Side-chain substitutions in a minibinder directed at a clostridial PASTA domain-containing protein

The site on this PASTA domain-containing protein from Clostridia posed a problem of mixed chemistry. Its strands and loops placed nonpolar side chains among glutamates, lysines and an arginine, so a helical binder had to cover hydrophobic surface without burying charges that lacked a partner. All structures and outcomes described here came from computational prediction, and none from binding experiments.

Target, possibly a single domain of the protein: MSEVLPYLEAQKDNVKEEDEKKDVEVPNIEGLTIEEAKKKLKKINLDLEIENEKDIVNTDIITRQIPKSGIKVKEGTKIMANV

Starting binder, 65 residues: NEEEAEANITVEQAIDTIRDTIEIVLDIIRRNGGNPSRRTRRFIRRALAIAIRLYRIVRRKLAAA

In silico complex, binder last:
């Protein structure tokens, strides 16, 4: 197998989602409030999606995240979370 | 975006994320009595899609060894 993913994108010579967007490391947001997690993710151009949007408040604590911290994703990725 | 995560993930990290994702989905199903709303079903579908992609990465990495 080869190192083709970045190579293919560069060969298209177009501004693509992947070419413009940097890899960012998913931070650990477990244990943070929704408000804190949104702020932390916004600083590195990530978004947050909460499973149970009804009845949640900004002070609810995140218990699970998808993907786990330490995984690199493209900017603009929505981190999925549960409270 | 998940493709970039695929390139940089270890097998152990992928397995942990798959397990956590499945646990989250099961918890959601239990909380909704097996009848989740359309919004909740969309969330479940996206979460499972992530798990399936991670599973395929694990299979490829193990097969390459």
């Amino acid at each position: 197998m080869s190192e083709v993913l970045p190579y293919l994108e560069a060969q298209k010579d177009n501004v693509k989602e992947e070419d413009e967007k940097k890899d960012v490391e998913v931070p650990n947001i477990e244990g943070l409030t929704i408000e804190e997690a949104k702020k932390k993710l916004k600083k590195i151009n990530l978004d947050l999606e909460i499973e149970n949007e009804k009845d949640i408040v900004n002070t609810d604590i995140i218990t699970r995240q998808i993907p786990k911290s330490g995984i690199k994703v493209k900017e603009g990725t929505k981190i999925m979370a549960n409270v | 975006n998940e493709e970039e995560a695929e390139a940089n993930i270890t097998v152990e990290q992928a397995i942990d994320t798959i397990r956590d994702t499945i646990e989250i989905v099961l918890d959601i199903i239990r909380r909704n009595g097996g009848n989740p709303s359309r919004r909740t079903r969309r969330f479940i579908r996206r979460a499972l899609a992530i798990a399936i992609r991670l599973y395929r990465i694990v299979r490829r990495k193990l097969a390459a060894a």

Target residues are labelled as such, and all others belong to the binder. Initially, binder helix 2 lay across target R64, I66, P67 and K68, while helix 3 covered target E49, I50, E51 and M80. Each design was derived from and compared with the reference, meaning the best design up to that point.

Design 1. The substitutions I28->Y, A47->K and I50->F were together predicted to be deleterious. The original residues had rested against target E51, M80 and I66, respectively. Three larger side chains may have crowded the interface, but the model yielded no reliable pose in which to check this.

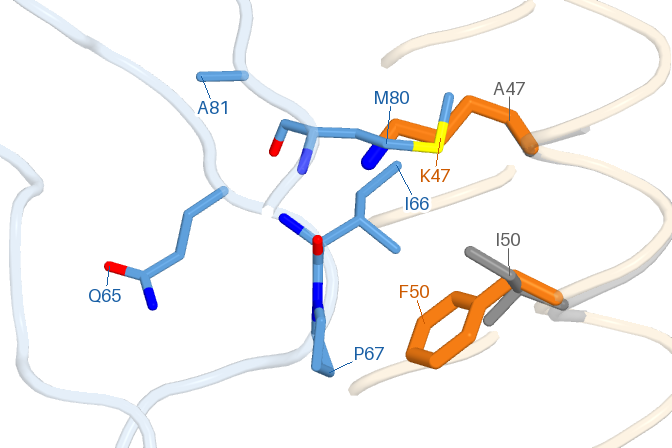
I50->F and A47->K, overlaid on the reference pose near target I66, P67 and M80, with old side chains gray, new ones orange and target residues blue. In every panel, a dashed line is a polar contact in that particular model; some don't hold up in repeat predictions, and the text doesn't count them.

Design 2. E23->D, F43->Y and A47->F were disfavored by the calculation. E23 had formed a salt bridge with target R64, and in helix 3, F43 had covered target E49, I50, E51 and M80, the last also touched by A47. The variant could not be placed confidently, leaving a shortened acid and added bulk as possible causes.

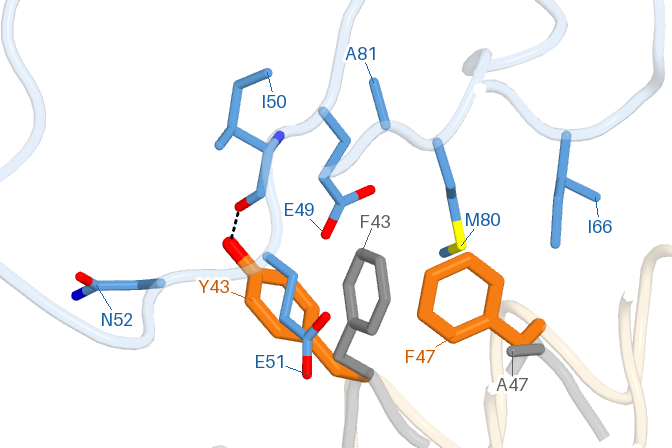
F43->Y and A47->F beside target E49, I50, E51 and M80.

Design 3. With T21->M and F43->I, the modelled interface deteriorated. T21 in helix 2 had contacted target I66. No dependable pose emerged; methionine may have been too long, or branched isoleucine a poor replacement for the flat ring.

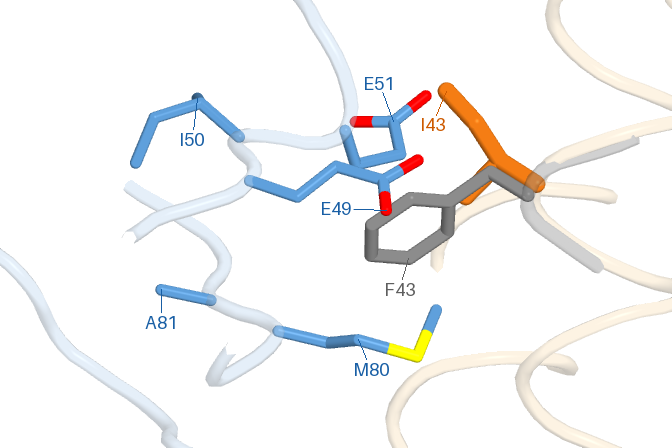
F43->I, overlaid on the reference pose beside target E49, I50, E51 and M80.

Design 4. E4->R and I24->L were predicted to be neutral and were not retained. Position 4 made no persistent contact in either form. L24 preserved the packing against target R64 and I66 and also reached target N82. Elsewhere, gains such as a salt bridge from D27 to target R64 came with losses, including the contact of T21 with target I66.

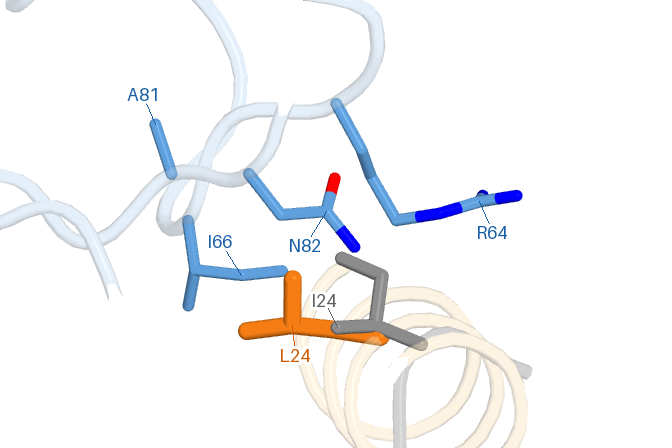
I24->L among target R64, I66, A81 and N82.

Design 5. N1->G and N8->E left the modelled interface about as good as before, and the reference stood. Position 1 remained unengaged. E8 added a salt bridge to its contact with target K72, but an exposed ion pair may barely repay the cost of displacing water.

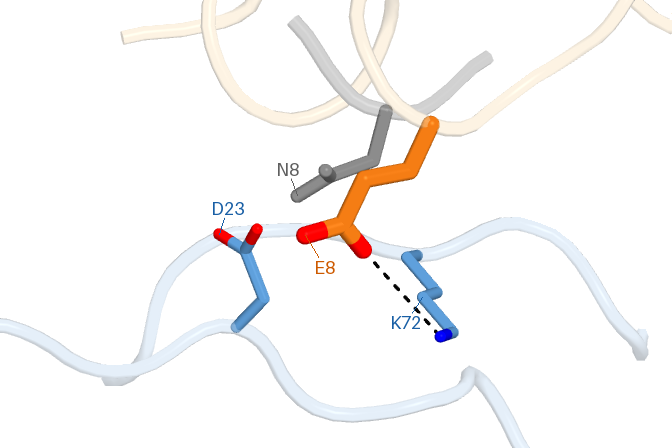
N8->E near target D23 and K72, with the old binder overlaid on the new pose.

Design 6. D16->W with F43->Y was predicted to be damaging. D16 had lain against target K68, and the new arrangement was uncertain. Removing an acid beside that lysine, or adding a hydroxyl to the closely packed ring at position 43, could each have been costly.

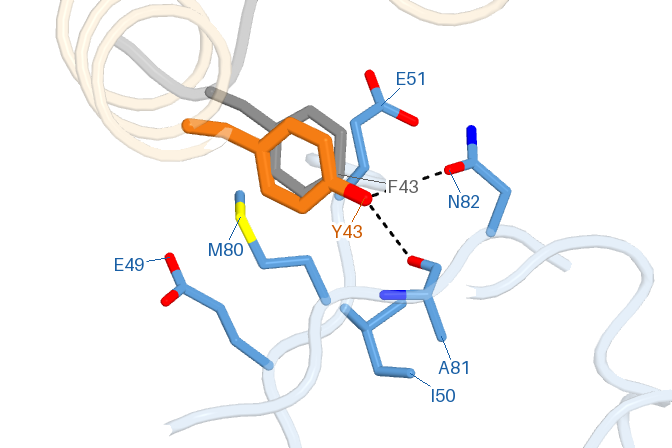
F43->Y beside target E49, I50, E51 and M80.

Design 7. R39->E and I50->L were predicted to be tolerated, without displacing the reference. R39 had only grazed target E53, and binder I50 had touched target I66. Because the variant had no trustworthy pose, this was weak evidence that either replacement fitted.

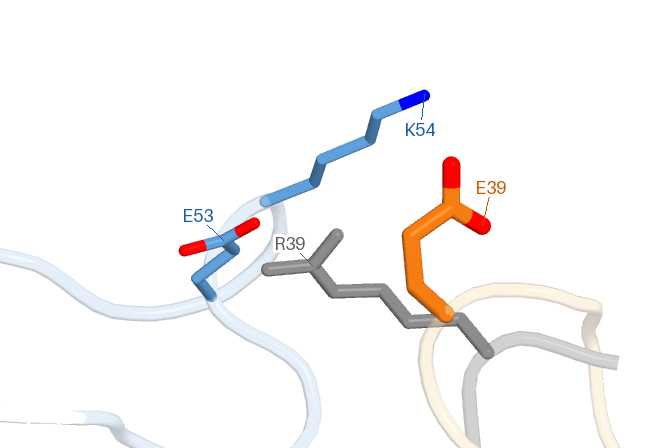
R39->E near target E53 and K54.

Design 8. N1->S and E6->M were strongly favored by the calculation, and this design became the reference. Whereas E6 had made no lasting contact, M6 packed against target I71, and S1 brushed target E18 and K74. Helix 1 also engaged target V73 and K74 through A5, and target T77 through a hydrogen bond from E2. Methionine plausibly gave this helix a hydrophobic anchor, although neither substitution was tested alone.

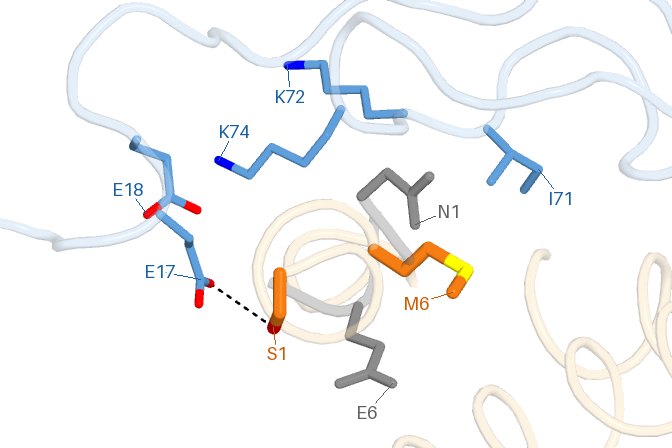
N1->S and E6->M near target E18, I71 and K74, with the old binder overlaid on the new pose.

Design 9. On introducing S1->L, Q13->E and F43->I, the modelled interface deteriorated sharply. Q13 had touched target I71 and hydrogen-bonded to the backbone of target G70, while F43 had spanned target E49 to E51, M80 and A81. Loss of the amide or the ring might have been responsible, but no credible pose was obtained.

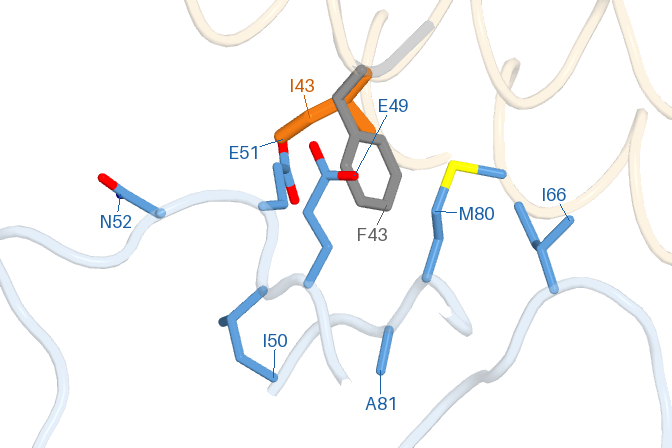
F43->I, overlaid on the reference pose near target E49, I50, E51, M80 and A81.

Design 10. E2->D and T17->E were predicted to be beneficial, and both were carried forward. D2 kept the hydrogen bond to target T77 and added packing and a backbone hydrogen bond at target K74. In helix 2, E17 retained contact with target K68 and I71, reached target P67 and hydrogen-bonded to the backbone of target K68. Its greater length probably let it pack along this stretch while offering a carboxylate to the main chain.

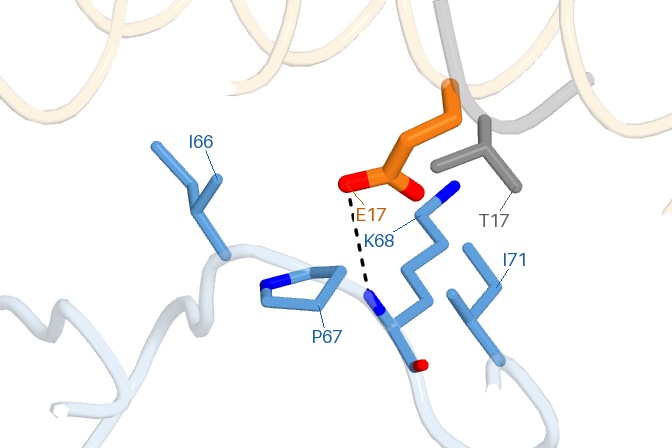
T17->E beside target I66, P67, K68 and I71.

Design 11. The combination of N8->Y, D27->E and F43->R was predicted to be highly deleterious. N8 had scarcely met target K72, and D27 had paired with target R64. The binder's placement was unresolved. Despite the nearby target glutamates, arginine may have been ill suited to the nonpolar surface under F43, and the longer acid may have strained the salt bridge.

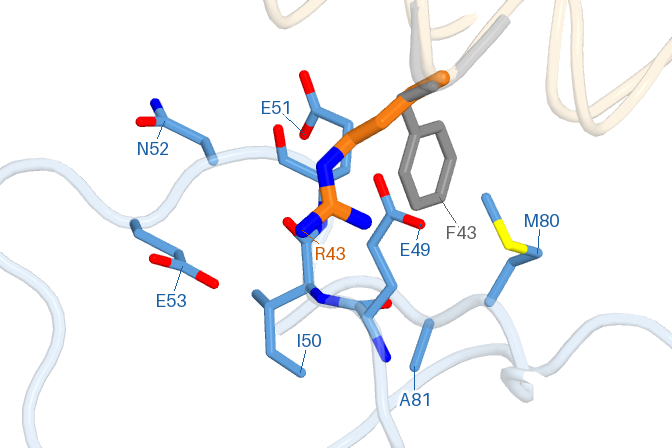
F43->R, overlaid on the reference pose among target E49, I50, E51 and M80.

Design 12. With D2->P, E23->D and I50->H, the modelled interface improved, giving a new reference. P2 gave up the contacts with target K74 and T77, and D23 only skimmed target R64. H50 extended the packing from target I66 to target P67, as might suit a flat ring beside proline. Helix 3 also gained hydrogen bonds from T40 to target E51, and from R39 and R46 to the backbones of target I50 and K78. Better seating of this helix may have outweighed the losses.

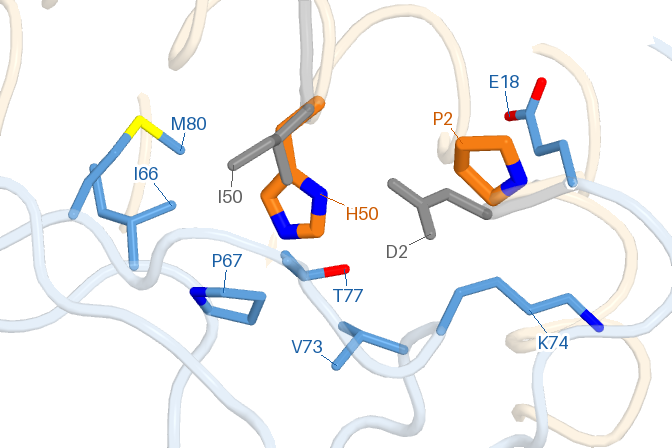
I50->H and D2->P with target I66, P67, K74 and T77.

Design 13. R39->L and H50->Q were strongly disfavored by the calculation. L39 touched target N52 but lacked arginine's hydrogen bond to the backbone of target I50 and its contact with target E53. Q50 made only glancing contacts where histidine had packed. The links from T40 to target E51 and from R42 to target E49 also disappeared, suggesting that helix 3 had loosened.

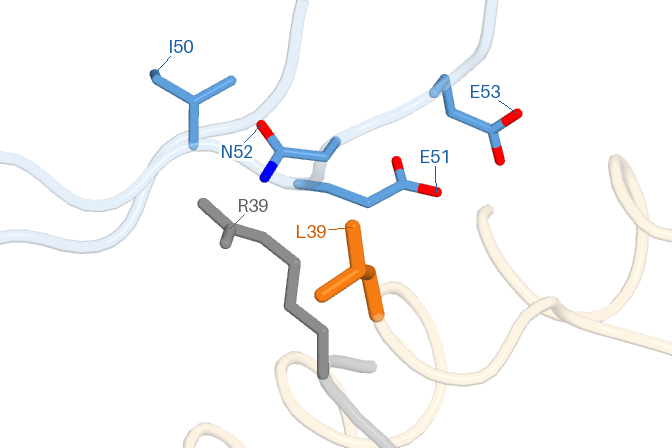
R39->L beside target I50, E51, N52 and E53.

Design 14. Q13->E and I22->L were predicted to be neutral and were not kept. Neither position engaged the target steadily before or after substitution, Q13 having lost its earlier contacts by this stage.

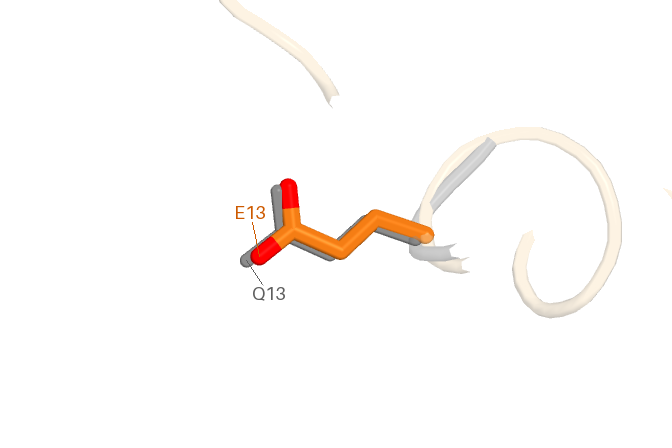
Q13->E, with no target residue close enough to be drawn.

Design 15. E4->K together with F43->I was predicted to be damaging. K4 replaced a like-charge approach to target D19 with a salt bridge. I43, however, kept only target E49 and E51, losing target I50, M80 and A81, and R46 parted from target K78 and M80. The lost packing probably outweighed the better charge pairing.

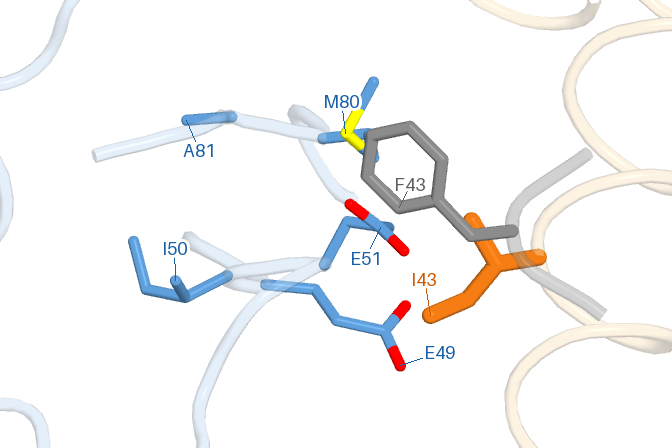
F43->I with target E49, I50, E51, M80 and A81.

Design 16. N8->G, N35->R and Y55->L were neither favored nor disfavored by the calculation, so the reference remained. The two loop positions and position 55 in helix 3 had no stable target contact in either form, consistent with their tolerance of quite different side chains.

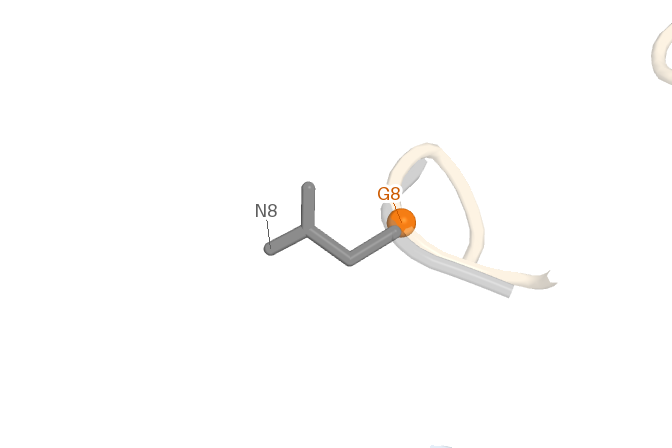
N8->G, with no target residue within drawing range.

Design 17. N8->G, I22->L and I52->R were predicted to be tolerated but were not adopted. None of these positions held a persistent contact. A salt bridge appeared between D16 and target K68 as another, between R42 and target E49, was lost, and the two may have offset each other.

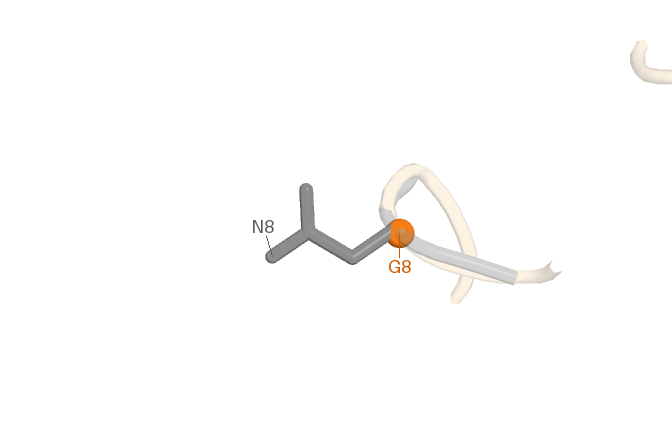
N8->G, with no target residue near enough to show.

Design 18. After E17->D, T21->I and P36->L, the modelled interface deteriorated markedly. I21 still met target I66, and position 36 stayed unengaged. D17, one methylene shorter than glutamate, still touched target K68 but lost the backbone hydrogen bond and the packing against target P67 and I71. A5 also left target V73 and K74. Insufficient reach at position 17 was the likeliest explanation, though it was not isolated.

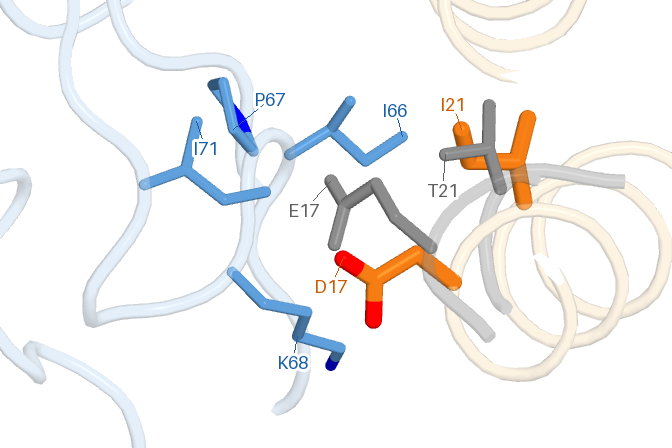
E17->D and T21->I beside target I66, P67, K68 and I71.

Design 19. S1->N and E17->T were predicted to be severely damaging. S1 had made only marginal contact with target D19 and K74, whereas E17 had engaged target P67, K68 and I71. The variant could not be positioned reliably, but the result again suggested that a short side chain could not replace this glutamate.

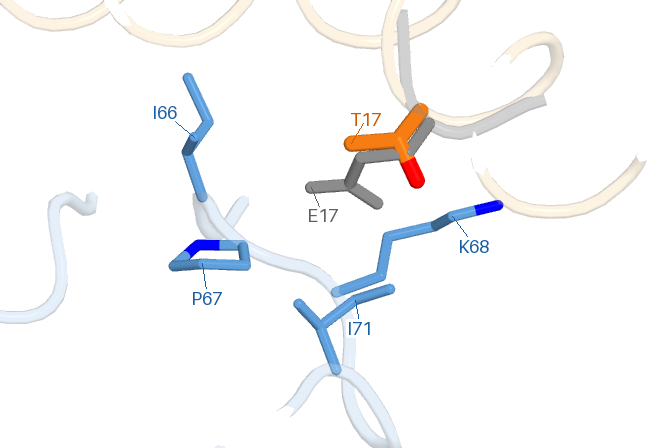
E17->T, overlaid on the reference pose near target P67, K68 and I71.

The best design overall was design 12, which carried N1->S, E2->P, E6->M, T17->E, E23->D and I50->H. The calculation strongly favored it over the starting binder, and its interface was predicted with confidence.

Final binder: SPEEAMANITVEQAIDEIRDTIDIVLDIIRRNGGNPSRRTRRFIRRALAHAIRLYRIVRRKLAAA

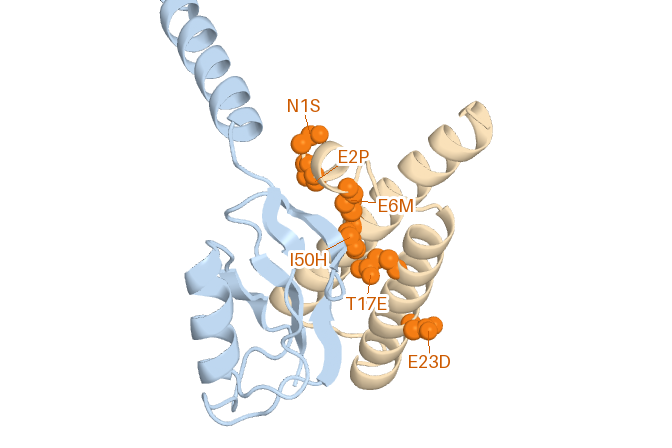
The final complex, with the target pale blue, the binder pale orange and side chains that differ from the start shown as orange spheres.

Taken together, the predictions favored a binder that engaged the target with all three helices, combining nonpolar packing with hydrogen bonds to the target backbone. The preferred residues were phenylalanine at position 43 over target I50, M80 and A81, glutamate at 17 reaching the backbone of target K68, methionine at 6 against target I71, and histidine at 50 against target I66 and P67. A5, T21 and I24 supplied further packing. Around these, D27 paired with target R64, R31 with target E51, and R42 and R46 with target E49, while R39 and R46 bonded to the target main chain.

The calculation disfavored every design that replaced F43, whether with tyrosine, isoleucine or arginine, as well as those that shortened E17, enlarged A47 or replaced R39 and H50 together. Changes away from the interface made little difference, and an added salt bridge did not ensure a predicted gain. Because substitutions were always made in groups, each preference at a single position remained an inference.